Sequence changes in a minibinder against a DUF1805 protein

The target was a DUF1805 domain-containing protein from Bacteroidota.

Target sequence: MELKKSTIMEEKLETIKLNNYTFTALTLPTENTIMLLIKGSRLIVSCGYFSIATATKLGDAMALVRGVNSIDDVLNAKILELSPEAKKLGIKLGQRAEDALIYSETIVK

Starting minibinder sequence: SFPEEQRRIARQLKEADSPEEFEAGMAAQKRFVAKYGSLKDPARVIIVVLEHAADYDENPERRRAFRELLDEVKASQ

Here is the predicted structure of the unmutated complex.
Amino acid sequence: MELKKSTIMEEKLETIKLNNYTFTALTLPTENTIMLLIKGSRLIVSCGYFSIATATKLGDAMALVRGVNSIDDVLNAKILELSPEAKKLGIKLGQRAEDALIYSETIVK
Amino acid sequence: SFPEEQRRIARQLKEADSPEEFEAGMAAQKRFVAKYGSLKDPARVIIVVLEHAADYDENPERRRAFRELLDEVKASQ
Repeated sequence: MELKKSTIMEEKLETIKLNNYTFTALTLPTENTIMLLIKGSRLIVSCGYFSIATATKLGDAMALVRGVNSIDDVLNAKILELSPEAKKLGIKLGQRAEDALIYSETIVK
Repeated sequence: SFPEEQRRIARQLKEADSPEEFEAGMAAQKRFVAKYGSLKDPARVIIVVLEHAADYDENPERRRAFRELLDEVKASQ
């Protein structure tokens, strides 16, 4: 009998560092998937469980990736969707999420 | 600090409205590269910033200048 990957995954909210910048990373398993999100001071990168439409309505800068099962997967994934505020920051479709997160921290509000 | 200094330089370059202002911003970026470009973590950030500017700046002359500096930074790695 094989346990579902999401049911044995430890949920955690952790601080990660990327090249002198600090981010909050969420790993939160559900019954059938893993909710994954990385939040910086400017940009949120998330899996498809979270809504670009909601981020758009709220005015949040958000980028979406798919096919991810860990925070490392998110960092290596290519951005598939962007909210308008993420586009205003200069984040681009197809950009690697780690690079987008680092880049977003180089921008003054 | 390194992160704050890079943010200031990025703003200076973004807000540059003349060739003279741009050259001042590039001079600042070059000094920053000289100060931090041999350190692994700061060099990674410098490369991310320069690649983005070299690919996406609206001005082709600015893109070329960023590309030239990017190539120098990568060659010193």

All structures and binding outcomes described here were computed, and none was measured.

The first variant was Pro3Val + Glu58Lys. Pro3, in the binder's first helix, rested against target Tyr21, while the loop residue Glu58 had no stable target contact. The variant underperformed in silico, so the starting design remained the parent, the best design so far. No reliable binding arrangement emerged, and the effects of the two changes could not be separated.

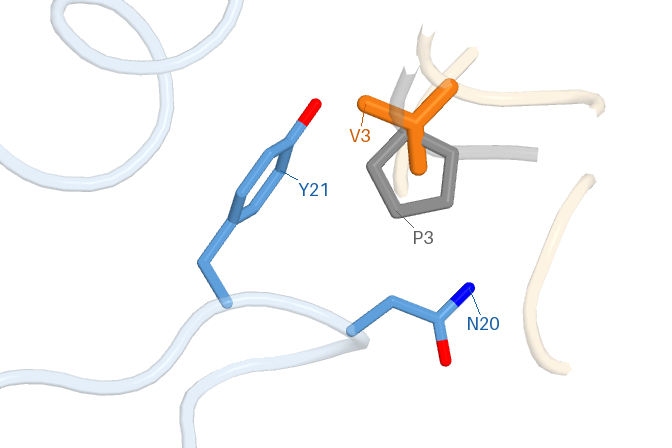
Binder change Pro3Val near target Asn20 and Tyr21, with the old side chain in gray, the new one in orange and target residues in blue. Dashes in these pictures mark polar contacts in a single prediction; a bond that most other predictions lack is treated as absent in the text.

Asn59Asp altered a binder loop residue that made no lasting contact with the target. Predicted binding was essentially unchanged, and the parent was retained. The aspartate found no partner either, which probably explains why the added charge mattered little.

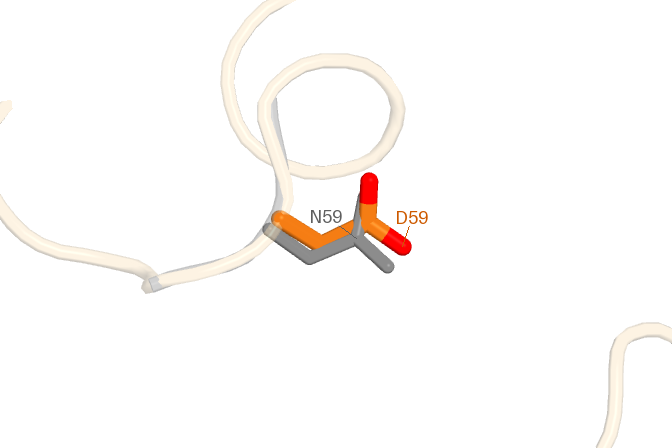
Binder change Asn59Asp, with no target residue close enough to draw.

Val45Trp + His52Ile changed the binder's third helix. Val45 lay against target Asn19, Tyr21 and Ile102, while His52 touched target Gly90 and Tyr103 and hydrogen-bonded to the Gly90 backbone. The calculation disfavored the pair, and could not place the binder with confidence. Tryptophan may have crowded the valine's site, and an isoleucine side chain cannot form the histidine's hydrogen bond.

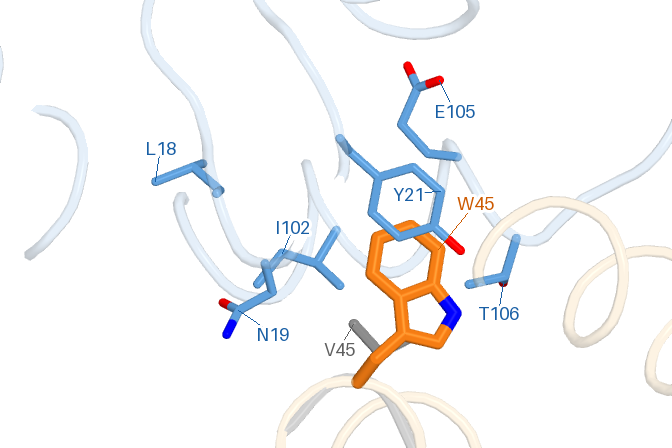
Val45Trp overlaid on the parent's pose, near target Asn19, Tyr21 and Ile102.

In Arg8Thr + Pro42Ala, neither original residue, in the first and third helices respectively, steadily engaged the target. The variant was comparable to the parent by the score and was not kept. Both replacements likewise stayed out of the interface.

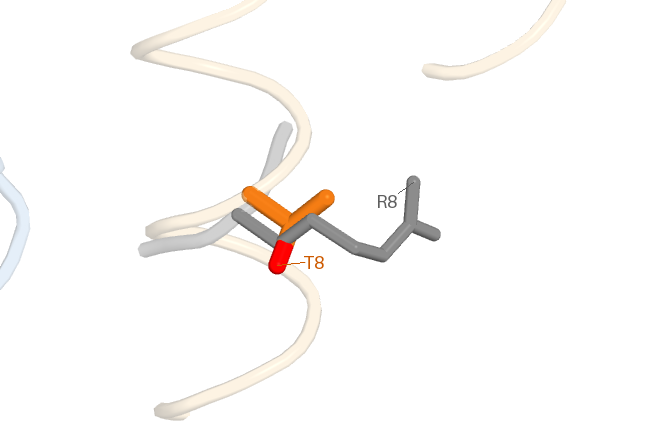
Binder change Arg8Thr, with no target residue in drawing range.

Phe2Val + Gln6Asn + Arg8Gln shortened three side chains in the first helix. Phe2 leaned on target Asn20, Gln6 grazed target Thr106, and Arg8 had no regular partner. Predicted binding was reduced. The complex was too uncertain to interpret, although loss of the broad aromatic surface at position 2 was a plausible contributor.

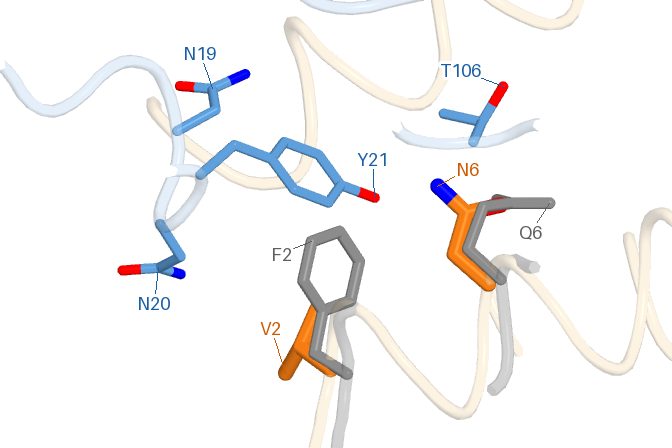
Gln6Asn and Phe2Val with target Asn19, Asn20, Tyr21 and Thr106.

Arg7Lys + Arg44Met replaced two binder arginines. Arg7, in the first helix, touched target Thr106 and formed both a salt bridge with target Glu105 and a hydrogen bond to its backbone. Arg44, in the third, touched target Asn19 and paired with target Asp99, near the like charge of target Arg96. This variant was inferior by the score and gave no dependable complex. Methionine cannot form a salt bridge, and lysine offers fewer hydrogen-bonding options than arginine, so either change could have been costly.

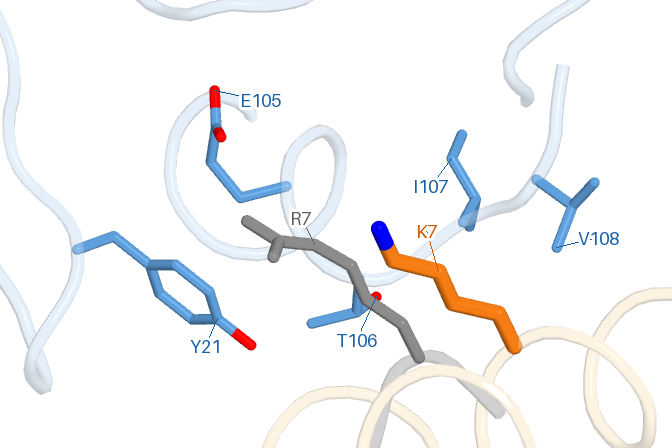
Arg7Lys with target Tyr21 and Glu105 through Val108.

Pro42Ser + Asp55Glu involved two third-helix residues without stable target contacts. The variant outperformed the parent in silico and took its place. Ser42 lightly touched target Asn20, Glu55 remained unengaged, and binder Asp41 lost a hydrogen bond to target Asn19 while keeping its backbone bond. These small shifts did not clearly explain the gain.

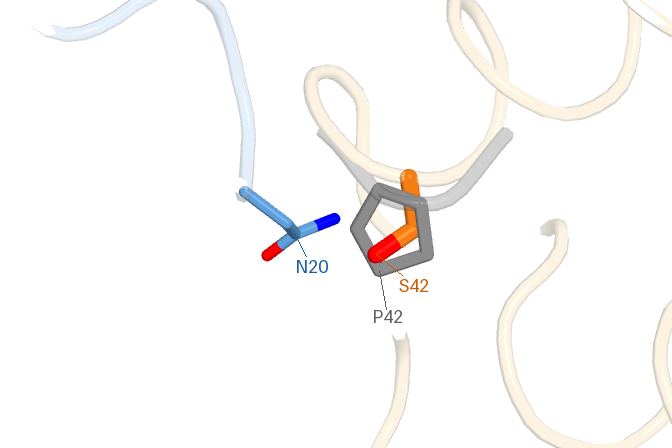
Binder change Pro42Ser beside target Asn20.

Next came Phe2Glu + Asp41Tyr. Phe2 contacted target Asn20, and Asp41, in the third helix, sat against target Asn19 and made a backbone hydrogen bond to it. The result was a large predicted loss, with no trustworthy placement of the binder. A charge in place of the phenyl ring, extra bulk at position 41, or both may have disturbed the fit against these target loop residues.

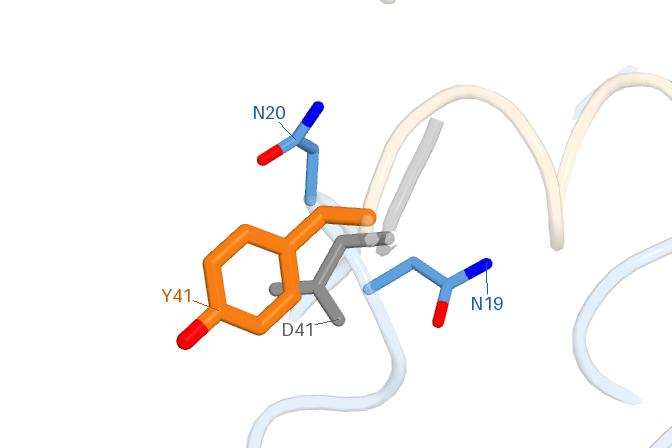
Asp41Tyr beside target Asn19 and Asn20.

Gln12Met + Phe32Val changed residues in the first and second helices, neither in steady contact with the target. Predicted binding improved, and this variant became the parent. The new side chains also lay outside the interface, while binder Gln6 lost its packing against target Thr106 and binder Arg7 its salt bridge to target Glu105. The contacts therefore did not account for the improvement.

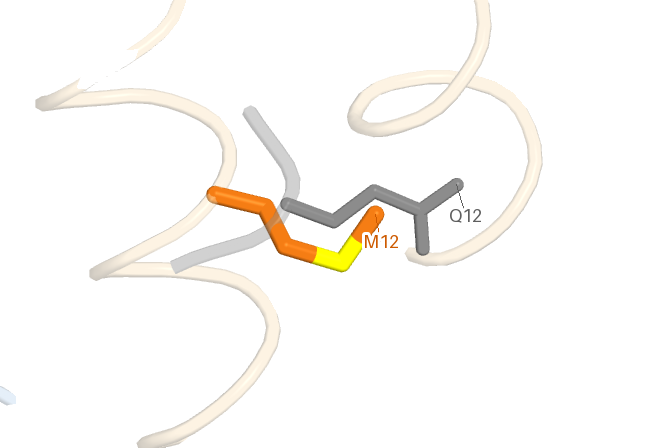
Binder change Gln12Met, with no target residue near enough to show.

Arg11Glu + His52Val altered the first and third helices. Arg11 rested on target Val108, and His52 met target Tyr103 and hydrogen-bonded to the backbone of target Gly90. The calculation strongly disfavored the variant and found no convincing complex. Removing the histidine's hydrogen bond was a possible cause, but the charge reversal at position 11 could also have contributed.

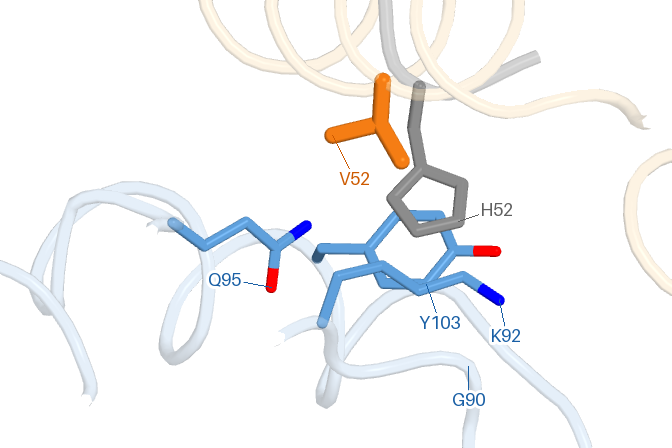
His52Val with target Gly90, Lys92, Gln95 and Tyr103.

Asp41Trp changed only the binder residue that lay against target Asn19 and made a backbone hydrogen bond there. Predicted binding was greatly reduced, and the binder's position became uncertain. As may have happened with tyrosine, a bulky ring probably hindered the close approach to the target loop, though loss of the aspartate itself might also have mattered.

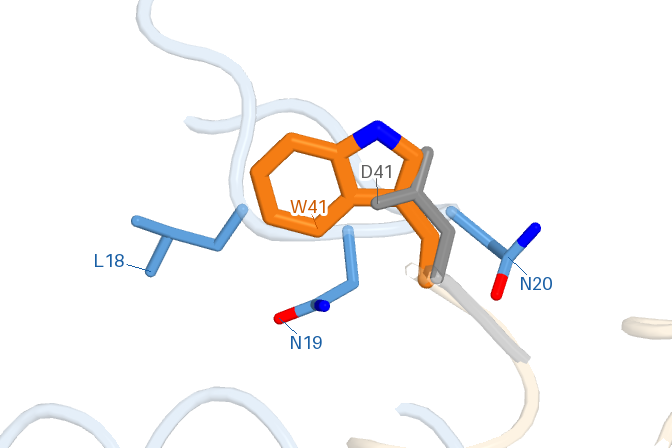
Asp41Trp overlaid on the parent's pose, with target Leu18, Asn19 and Asn20.

Ala10Thr enlarged a first-helix residue that just reached target Thr106. The variant was superior by the score and was carried forward. Thr10 brushed both Thr106 and Ile107 of the target, suggesting that the larger side chain filled a little space at the edge of the interface.

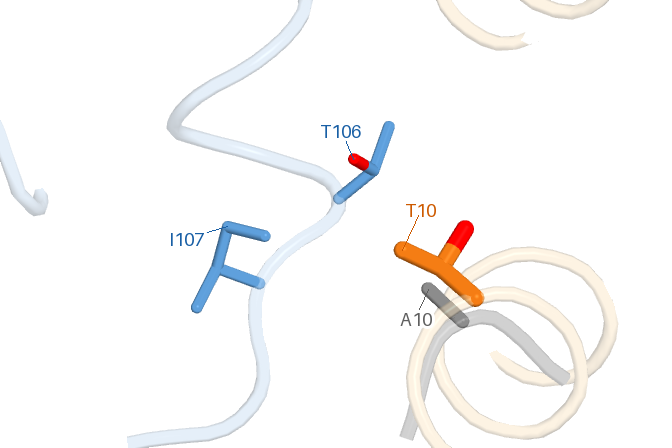
Ala10Thr beside target Thr106 and Ile107.

In Arg11Gln + Ser42Asn, the original arginine lay on target Val108 and the serine skimmed target Asn20. There was no clear predicted gain or loss, so the parent stayed. Gln11 preserved the Val108 contact and Asn42 hydrogen-bonded to Asn20. Binder Arg7 also gained contacts with target Ile107 and Val108, and binder Asp41 regained a hydrogen bond to target Asn19. The added hydrogen bonds may have brought little because exposed polar groups must give up bonds to water to form them.

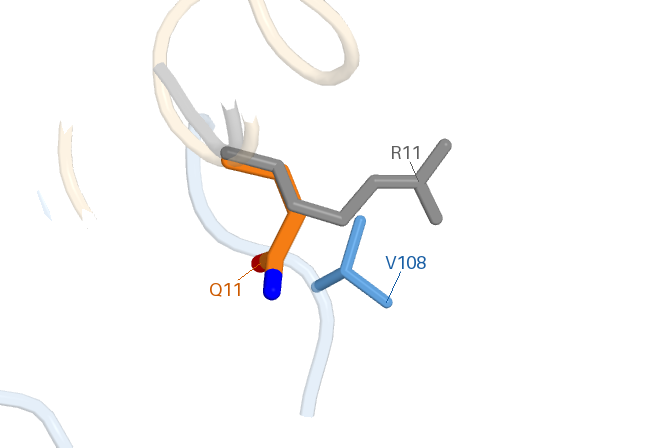
Binder change Arg11Gln beside target Val108.

Phe2His exchanged the ring resting on target Asn20 for a smaller, more polar one. It underperformed the parent in silico. His2 formed a hydrogen bond to Asn20, but this apparently did not compensate for the nonpolar packing of phenylalanine.

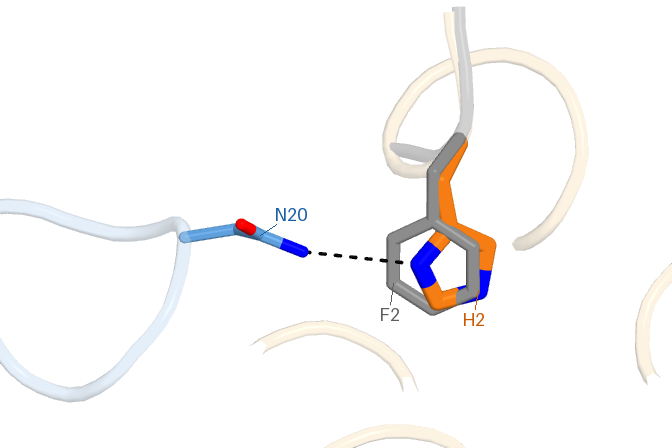
Binder change Phe2His beside target Asn20.

Arg7Val + Lys40Tyr + Tyr56Pro followed. Arg7 hydrogen-bonded to the backbone of target Glu105 and touched target Thr106. In the third helix, Lys40 grazed target Asn19 and Tyr56 lay against target Lys92. The variant was far inferior by the score, and no reliable interface was modelled. Valine cannot reproduce the arginine's hydrogen bond and proline tends to disrupt helices, but no single change could be blamed.

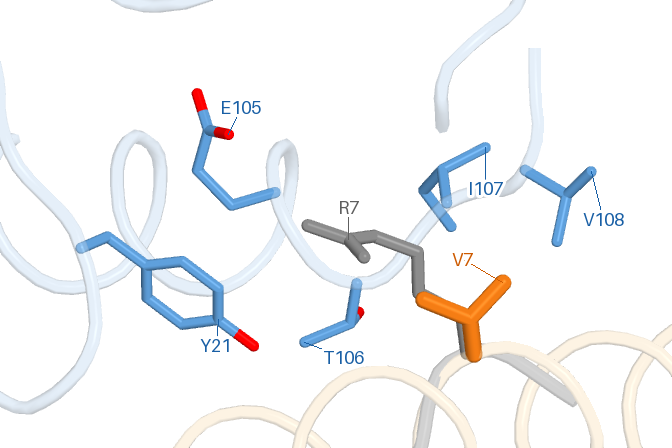
Arg7Val overlaid on the parent's pose, with target Tyr21 and Glu105 through Val108.

Phe2Val + Val45Leu altered the residue touching target Asn20 and the one nestled among target Asn19, Tyr21 and Ile102. A large predicted loss followed, and the binding arrangement was left unresolved. Both replacements were hydrophobic, which suggested that size and shape mattered at one or both sites.

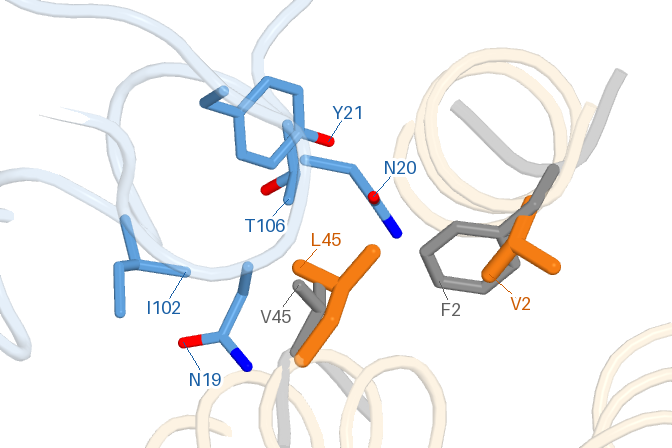
Val45Leu and Phe2Val with target Asn19, Asn20, Tyr21, Ile102 and Thr106.

Pro3Val + Arg11Gln + Lys14Ile lay wholly in the first helix. Pro3 contacted target Tyr21, Arg11 contacted target Val108, and Lys14 made glancing contact with target Leu89, Tyr103 and Ile107. The calculation favored this variant, which became the parent. Val3 and Gln11 kept their predecessors' partners, Ile14 lightly touched Tyr103 and Ile107, and binder Arg7 recovered its salt bridge with target Glu105. Isoleucine may have suited its largely nonpolar neighbors better than lysine, although its effect was not isolated. Pro3Val had also appeared in a disfavored pair, a reminder that a combination's outcome need not apply to each member.

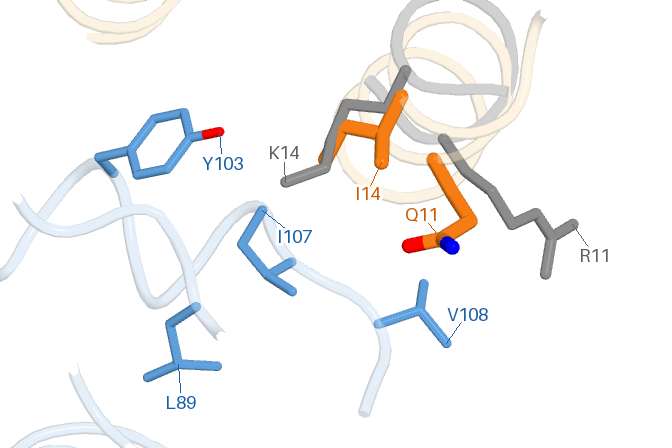
Lys14Ile and Arg11Gln with target Leu89, Tyr103, Ile107 and Val108.

In Arg7Thr + Val48Lys, the original arginine held target Glu105 by a salt bridge and a backbone hydrogen bond and touched target Thr106. Val48, in the third helix, sat against target Asp99, Ile102 and Tyr103. The variant underperformed by a wide margin in silico. Thr7 touched target Thr106 and Val108 but made neither bond to Glu105. Lys48 kept the Ile102 contact and formed a salt bridge with Asp99, but left Tyr103 and approached the positive charge of target Arg96. Binder Asp41 lost its backbone bond to target Asn19, and binder Arg44 moved off Asn19 and Arg96. The new salt bridge was probably outweighed by these wider disruptions.

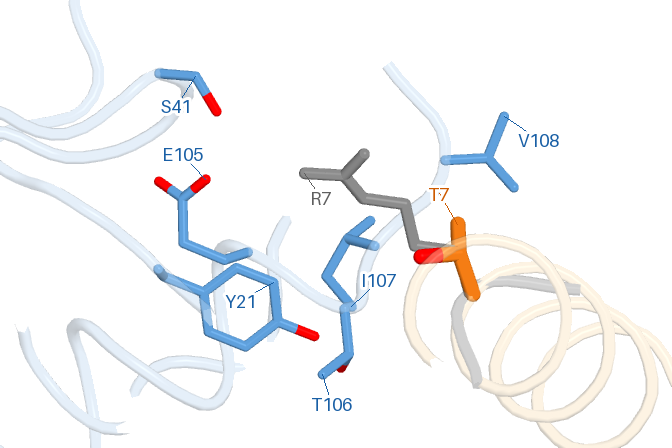
Arg7Thr with target Tyr21, Ser41 and Glu105 through Val108.

The best design overall carried Pro3Val + Ala10Thr + Arg11Gln + Gln12Met + Lys14Ile + Phe32Val + Pro42Ser + Asp55Glu. Its predicted binding was greatly improved over the starting design, and its interface was modelled with confidence.

Final minibinder sequence: SFVEEQRRITQMLIEADSPEEFEAGMAAQKRVVAKYGSLKDSARVIIVVLEHAAEYDENPERRRAFRELLDEVKASQ

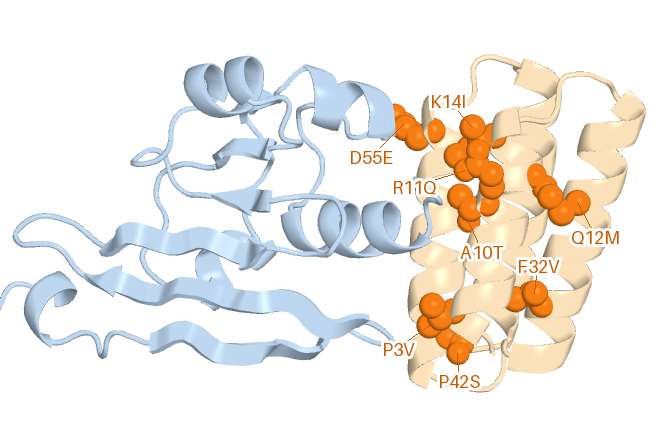
The final complex, with the target in pale blue, the binder in pale orange and side chains that differ from the start as orange spheres.

The predictions favored a binder that kept the central contacts of its first and third helices while changing at the margins and outside the interface. In the first helix, this meant phenylalanine at position 2 against target Asn20, a compact nonpolar residue at 3 against target Tyr21, and arginine at 7 to reach the charge and backbone of target Glu105. Threonine was preferred to alanine at 10, beside target Thr106, and either arginine or glutamine at 11 covered target Val108.

In the third helix, the favored designs kept Asp41 against target Asn19 and Arg44 paired with target Asp99, joined in the final model by target Glu98. Valines at 45, 48 and 49 covered the patch formed by target Tyr21, Ile102, Tyr103 and Thr106. Binder His52 hydrogen-bonded to the backbone of target Gly90, and binder Tyr56 lay against target Lys92.

The clearest changes to avoid, each disfavored on its own, were tryptophan at binder position 41 and histidine at 2. With less certainty, because they came in combinations, the predictions also argued against other replacements of Phe2, larger side chains at 45, a positive charge at 48, proline at 56, and removal of Arg7, Arg44 or His52. A new hydrogen bond or salt bridge was not in itself enough for a predicted gain.